User: What chemical problem does this site on the Actinomycetes TY-Chap N-terminal domain-containing protein pose for a minibinder?

The target sequence is MDWEHFITALAEELAKLPAGALVVISEPGEGKQSRYVQFAQSSGELVGYVVYNGFLDERVRATPRGEEAIMDAGWNPPRGPHDNWWQSLGWPATSKQYRDLARAIVIALRDGYGIDDISHWRYQAWNERSGEPIELRGLGLRPR

The starting binder is MEALAAEARGMTLDEFVSLLYDIKKLLRPKDRKVIEALIEAAEAAGASEEEKERRAREVLRENPGFDLRAVVDGYFARQ

Predicted starting complex, target first:
Amino acid sequence: MDWEHFITALAEELAKLPAGALVVISEPGEGKQSRYVQFAQSSGELVGYVVYNGFLDERVRATPRGEEAIMDAGWNPPRGPHDNWWQSLGWPATSKQYRDLARAIVIALRDGYGIDDISHWRYQAWNERSGEPIELRGLGLRPR
Amino acid sequence: MEALAAEARGMTLDEFVSLLYDIKKLLRPKDRKVIEALIEAAEAAGASEEEKERRAREVLRENPGFDLRAVVDGYFARQ
Repeated sequence: MDWEHFITALAEELAKLPAGALVVISEPGEGKQSRYVQFAQSSGELVGYVVYNGFLDERVRATPRGEEAIMDAGWNPPRGPHDNWWQSLGWPATSKQYRDLARAIVIALRDGYGIDDISHWRYQAWNERSGEPIELRGLGLRPR
Repeated sequence: MEALAAEARGMTLDEFVSLLYDIKKLLRPKDRKVIEALIEAAEAAGASEEEKERRAREVLRENPGFDLRAVVDGYFARQ
């Protein structure tokens, strides 16, 4: 119900992101207490990220079983420029590809981190090329 | 590490490191790697304050296109 709605909403917003877009969706909290997901849209690629345990306080880390769920959902561990769990879509992508990425985000949050409600999470989004903020009006979360 | 703290508007080292974690999630991927290196320098186990500062300065020197002051100011402007 709420997760399926979020999958649809996120997929639709991701499909609209312009080149240069950066997105963070994060829980309330500071520093190592805040779990989050991120997206970076370049001209040829959309990369999604899920926070890696190395950047989190022990109390909010994914368990080893949770990390298995994250990997099984197609997330790659940090490597090279990718500081967090990552996976990407080439641009342009199909509606199914966007939904699959959004579902992988939900699996990482729900099954990986044991999070059952993100209604209090907020987003920040902007275009790094123009400096302008981006509104994700259909996401169903408030901006920061 | 005092030069880094000055760029963080007079924060303690611990507060500055916490800020780096918050800033990192808001940056484009290549800039996140610079912040990650700064975090590693600041959290180096057993390192003296002088060694932490030396490591942090080397990170910044190796990344001359990265403007730590601008990044910190931008973070607070969005708060």

Model: A binder has to cover exposed nonpolar and aromatic side chains on the target's strands while accommodating polar groups and charges, several in the surrounding loops. The starting design, our first reference, approaches with helices 2 and 3 and the loop between them. All structures and binding effects here are computed, not measured.

User: If I introduce R28K into the binder, what happens to binding?

Model: Predicted binding stays about the same, so the reference stands. Like arginine, lysine at this loop position lies against target L22 and forms a salt bridge with target E128, though it packs less against that glutamate. Either long cation seems to serve.

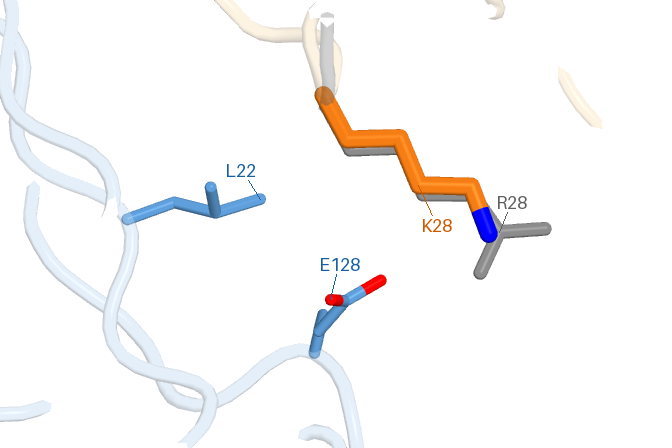
R28K beside target L22 and E128, with the old side chain gray, the new one orange and target residues blue. Dashes in these pictures mark polar contacts in a single prediction; the text follows the consensus of the predictions, so the two can differ.

User: Does the Y21S, K25W, E36F variant bind better or worse than the reference?

Model: Far worse, by prediction. In the reference, binder Y21 and E36 touch target F55, and K25 hydrogen-bonds to target S34. Losing an aromatic ring or crowding a polar site could hurt, but the variant has no reliable pose and the mutations cannot be separated.

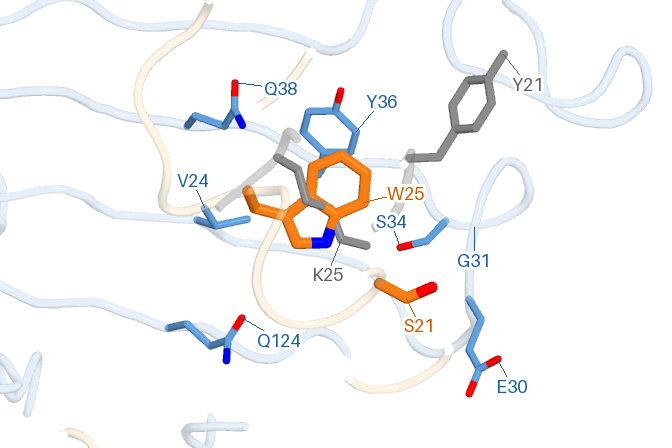
K25W and Y21S with target V24, G31, S34, Y36 and Q38.

User: Tell me whether D22A, L26F, K33A gains or loses affinity.

Model: It loses a great deal of predicted affinity. Alanine cannot make the hydrogen bonds from binder D22 and K33 to the backbone of target G31 and G80, and phenylalanine enlarges the side chain facing target W126. The model cannot place this variant confidently, so the cause stays open.

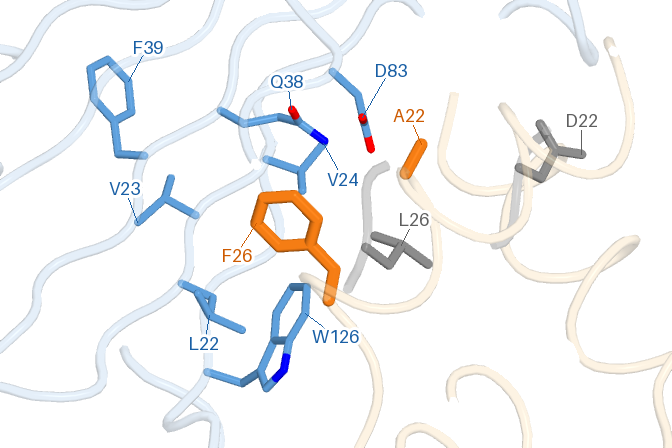
L26F and D22A with target L22, V24, Q38 and W126.

User: Any binding penalty from L26K, R32I, K33R?

Model: Yes, a large predicted penalty, with no dependable pose. Binder L26 rests on target V24 and W126, an awkward place for charge. Isoleucine also lacks the groups with which binder R32 bonds to target Q38 and D83. Either could contribute, as could K33R.

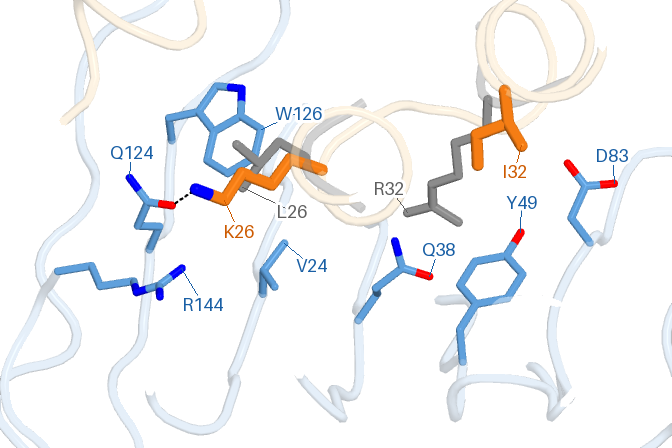
L26K and R32I with target V24, Q38, Y49, D83 and W126.

User: What happens to binding with K25H alone?

Model: Predicted binding falls sharply, and the pose becomes uncertain. From helix 2, binder K25 runs along target V24 and Y36 and hydrogen-bonds to S34, despite the like charge of target R144 nearby. Histidine probably lacks the reach and flexibility to do both.

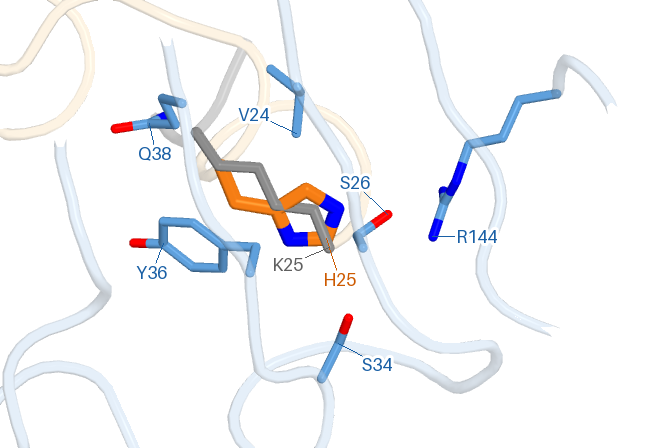
K25H with target V24, S34, Y36, Q38 and R144.

User: Would Y21L, R32K, K33M bind better or worse?

Model: Worse; predicted binding drops. The binder gives up the ring against target F55, the branched arginine tip serving target Q38 and D83, and the amine bonding to target G80. Without a trustworthy pose, these possible costs cannot be ranked.

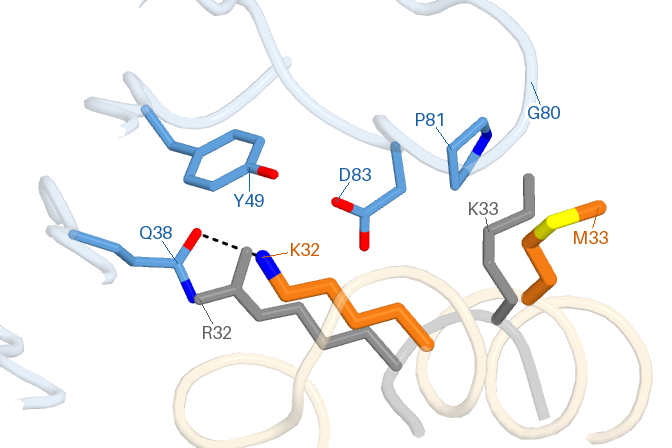
R32K and K33M with target Q38, Y49, G80, P81 and D83.

User: Does Y21L, K25F, R32K gain or lose affinity?

Model: It loses heavily in the prediction, again with no settled pose. It shares two mutations with the previous design and fares worse. That fits a ring being unsuitable at binder position 25, although the designs also differ at position 33.

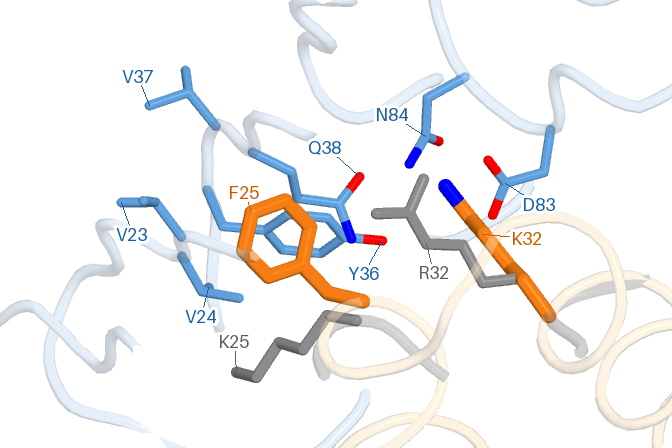
K25F and R32K, laid onto the reference pose, with target V24, Y36, Q38 and D83.

User: Is there a binding penalty from P29V?

Model: None is predicted, and no bonus either, so the reference stays. Binder P29, at the start of helix 3, sits on target A40 and Y49, whereas valine finds no lasting contact. Binder R32 also loses its hold on target Q38 and Y49. New contacts may compensate: binder L27 meets target L22 and Q38, and binder S18 bonds to target G31.

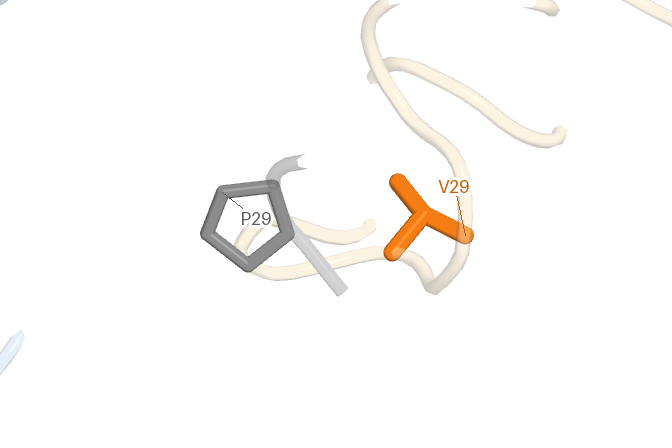
P29V, with the old binder laid onto the new pose and no target residue close enough to draw.

User: Suppose I introduce S18V, L26F and A47L. What happens to binding?

Model: Predicted binding increases, and this becomes the reference. Binder F26 keeps leucine's contacts with target V24, Q124 and W126 and adds R144, plausibly because a broad ring covers more of this surface. Binder V18 only grazes target G31, and L47 makes no stable contact. The ring is the likeliest contributor but is not isolated, and its earlier appearance shows that companion mutations matter.

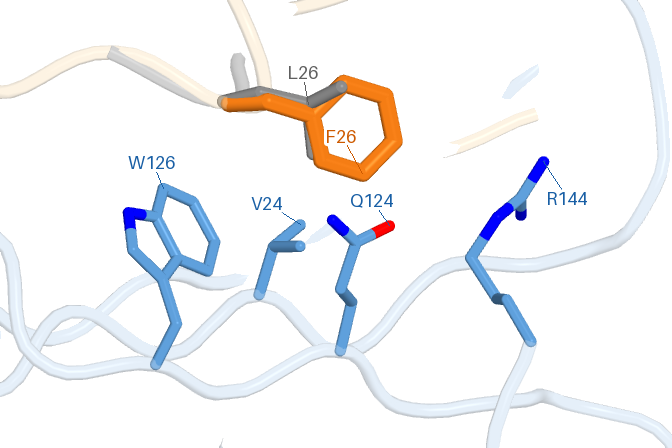
L26F with target V24, Q124, W126 and R144.

User: Is the K33R variant better or worse than this reference?

Model: Worse; computed binding declines. Arginine keeps the hydrogen bond to the backbone of target G80 but loses lysine's packing against target P81 and D83. Binder R32 also packs less on target Q38. A close fit to this loop may matter more than charge.

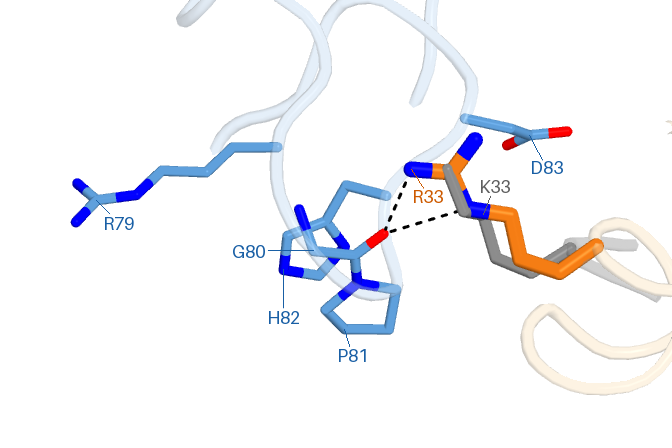
K33R with target G80, P81, H82 and D83.

User: Does F26E, R28A, K33F gain or lose affinity?

Model: It loses much of its predicted affinity and has no convincing pose. Glutamate puts charge on the patch around target V24 and W126, alanine removes the salt bridge to target E128, and phenylalanine cannot hydrogen-bond to target G80. Any of these could matter.

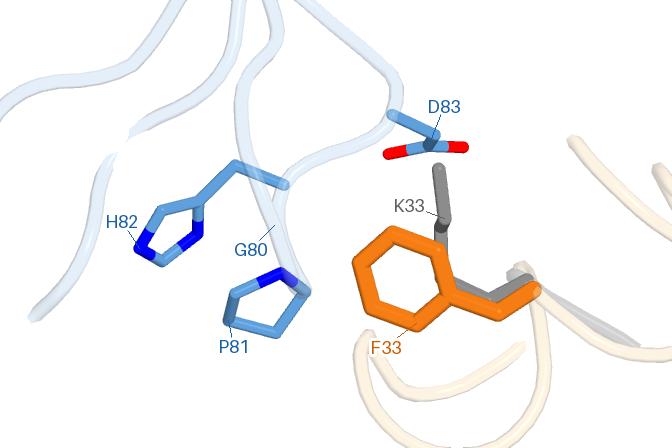
K33F, laid onto the reference pose, with target G80, P81, H82 and D83.

User: Any binding penalty from A3I?

Model: None; it is a predicted bonus and joins the reference. Neither residue at this helix 1 position holds a contact with the target, so the interface does not explain the gain.

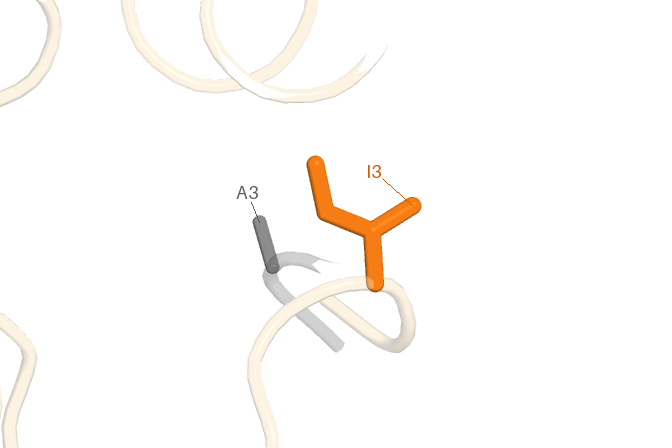
A3I, with no target residue near enough to draw.

User: What happens to binding if I add K33P, E36K and E62R?

Model: Predicted binding rises, and all three carry forward. Binder P33 keeps the contact with target P81 while giving up those with G80 and D83. Binder K36 lies on target F55 as glutamate does, and R62, in helix 4, has no regular partner. Elsewhere, binder R78 now packs on target W126 and hydrogen-bonds through backbone to Q124; binder K25 regains target V24, while K24 loses a bond to target Y36. The added positive charge may suit this acidic target, but no single mutation can be credited.

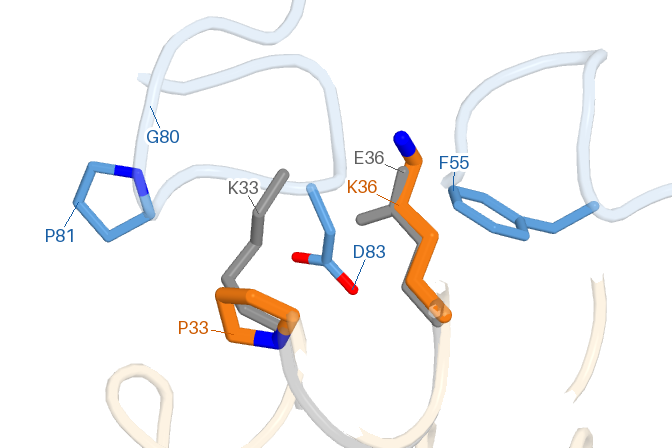
K33P and E36K with target F55, G80, P81 and D83.

User: Does L19D, R57D, G74A bind better or worse?

Model: Neither; predicted binding is about the same, and the reference is kept. None of these binder positions steadily touches the target, before or after. Binder R78 loses its bond to target Q124, but binder D22 escapes the like charge of target E30, perhaps offsetting it.

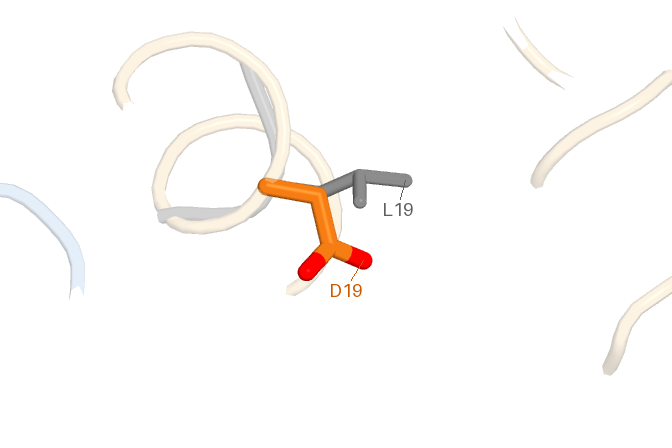
L19D, with no target residue within drawing range.

User: Tell me whether R78T gains or loses affinity.

Model: It loses predicted affinity. Threonine in helix 5 only brushes target Q124, losing both the backbone hydrogen bond and the packing on target W126. It is probably too short to lie across the tryptophan as arginine can.

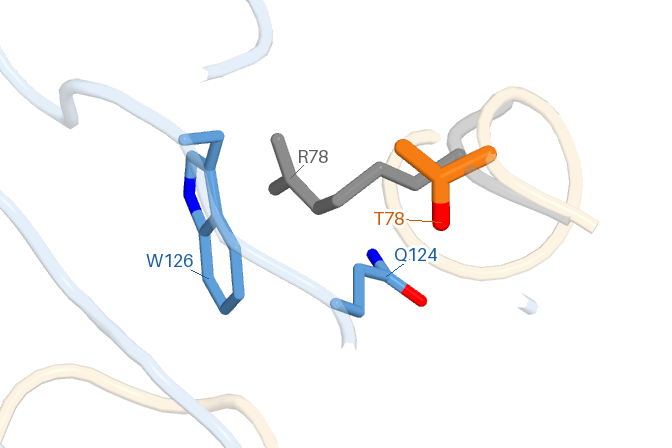
R78T with target Q124 and W126.

User: Any binding penalty from D22R, R28Y, Y75Q?

Model: Yes, a steep one is predicted. Binder R22 loses aspartate's contacts with target E30 and G31 and sits near positively charged target R144. Binder Y28 keeps target L22 but loses the E128 salt bridge, while position 75 still has no steady contact. Binder P29 leaves target A40 and Y49, and R78 loses its Q124 bond. New hydrogen bonds from binder K24 apparently cannot make up for these combined losses.

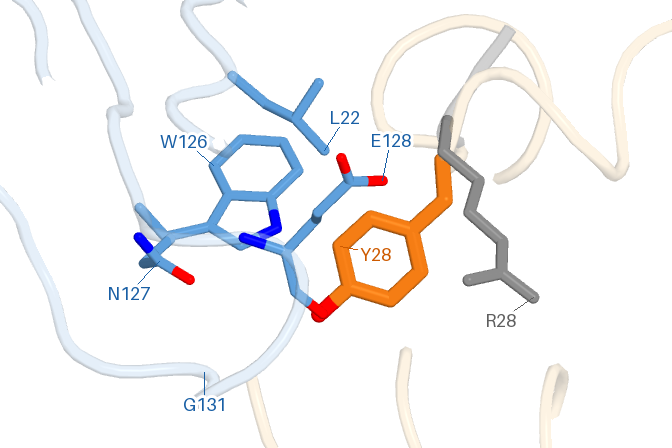
R28Y with target L22, W126, N127 and E128.

User: And what happens to binding with G74A alone?

Model: Predicted binding stays put, as does the reference. Alanine generally favors helices more than glycine does, but neither engages the target from this helix 5 position.

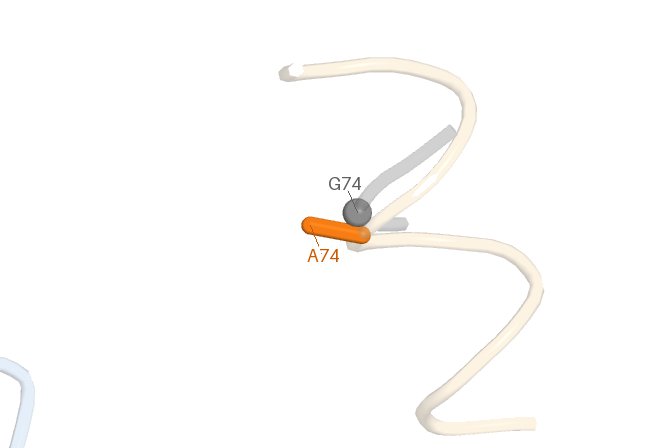
G74A, with no target residue close enough to show.

User: Which design is best overall, and what does this target want?

Model: The best carries A3I, S18V, L26F, K33P, E36K, A47L and E62R. It is predicted to bind far better than the start, with a confidently modelled interface.

Its sequence is MEILAAEARGMTLDEFVVLLYDIKKFLRPKDRPVIKALIEAAEAAGLSEEEKERRAREVLRRNPGFDLRAVVDGYFARQ

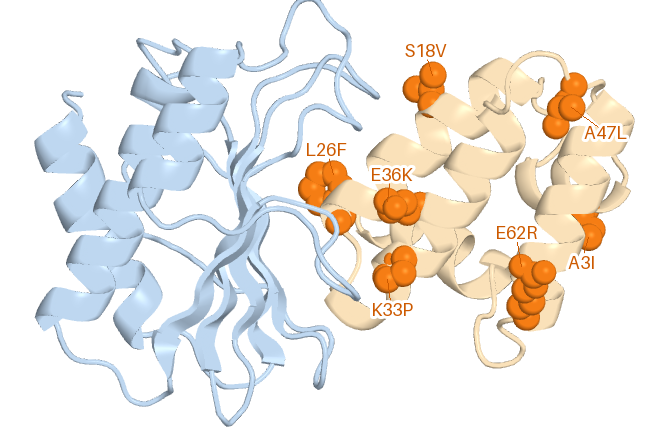
The whole final complex, with the target pale blue, the binder pale orange and side chains that differ from the start as orange spheres.

The predictions favor a hydrophobic residue at binder position 26, phenylalanine in the best design, over target V24 and W126, with the long R78 also covering that tryptophan. They favor slender, flexible K25 reaching target S34, and arginine or lysine at binder position 28 pairing with target E128.

The best design also keeps binder Y21 against target F55, D22 bonding to target G31, and K24 and R32 pairing with target D83, though no mutation tests these individually. At binder position 33, proline or lysine packing on target P81 appears suitable, while position 29 tolerates valine.

The predictions argue against histidine at binder position 25, arginine at 33 and threonine at 78. Less certainly, because the evidence comes from combined mutations, they disfavor larger rings at 25, charge at 26, and removing the cation at 28 or the arginine at 32.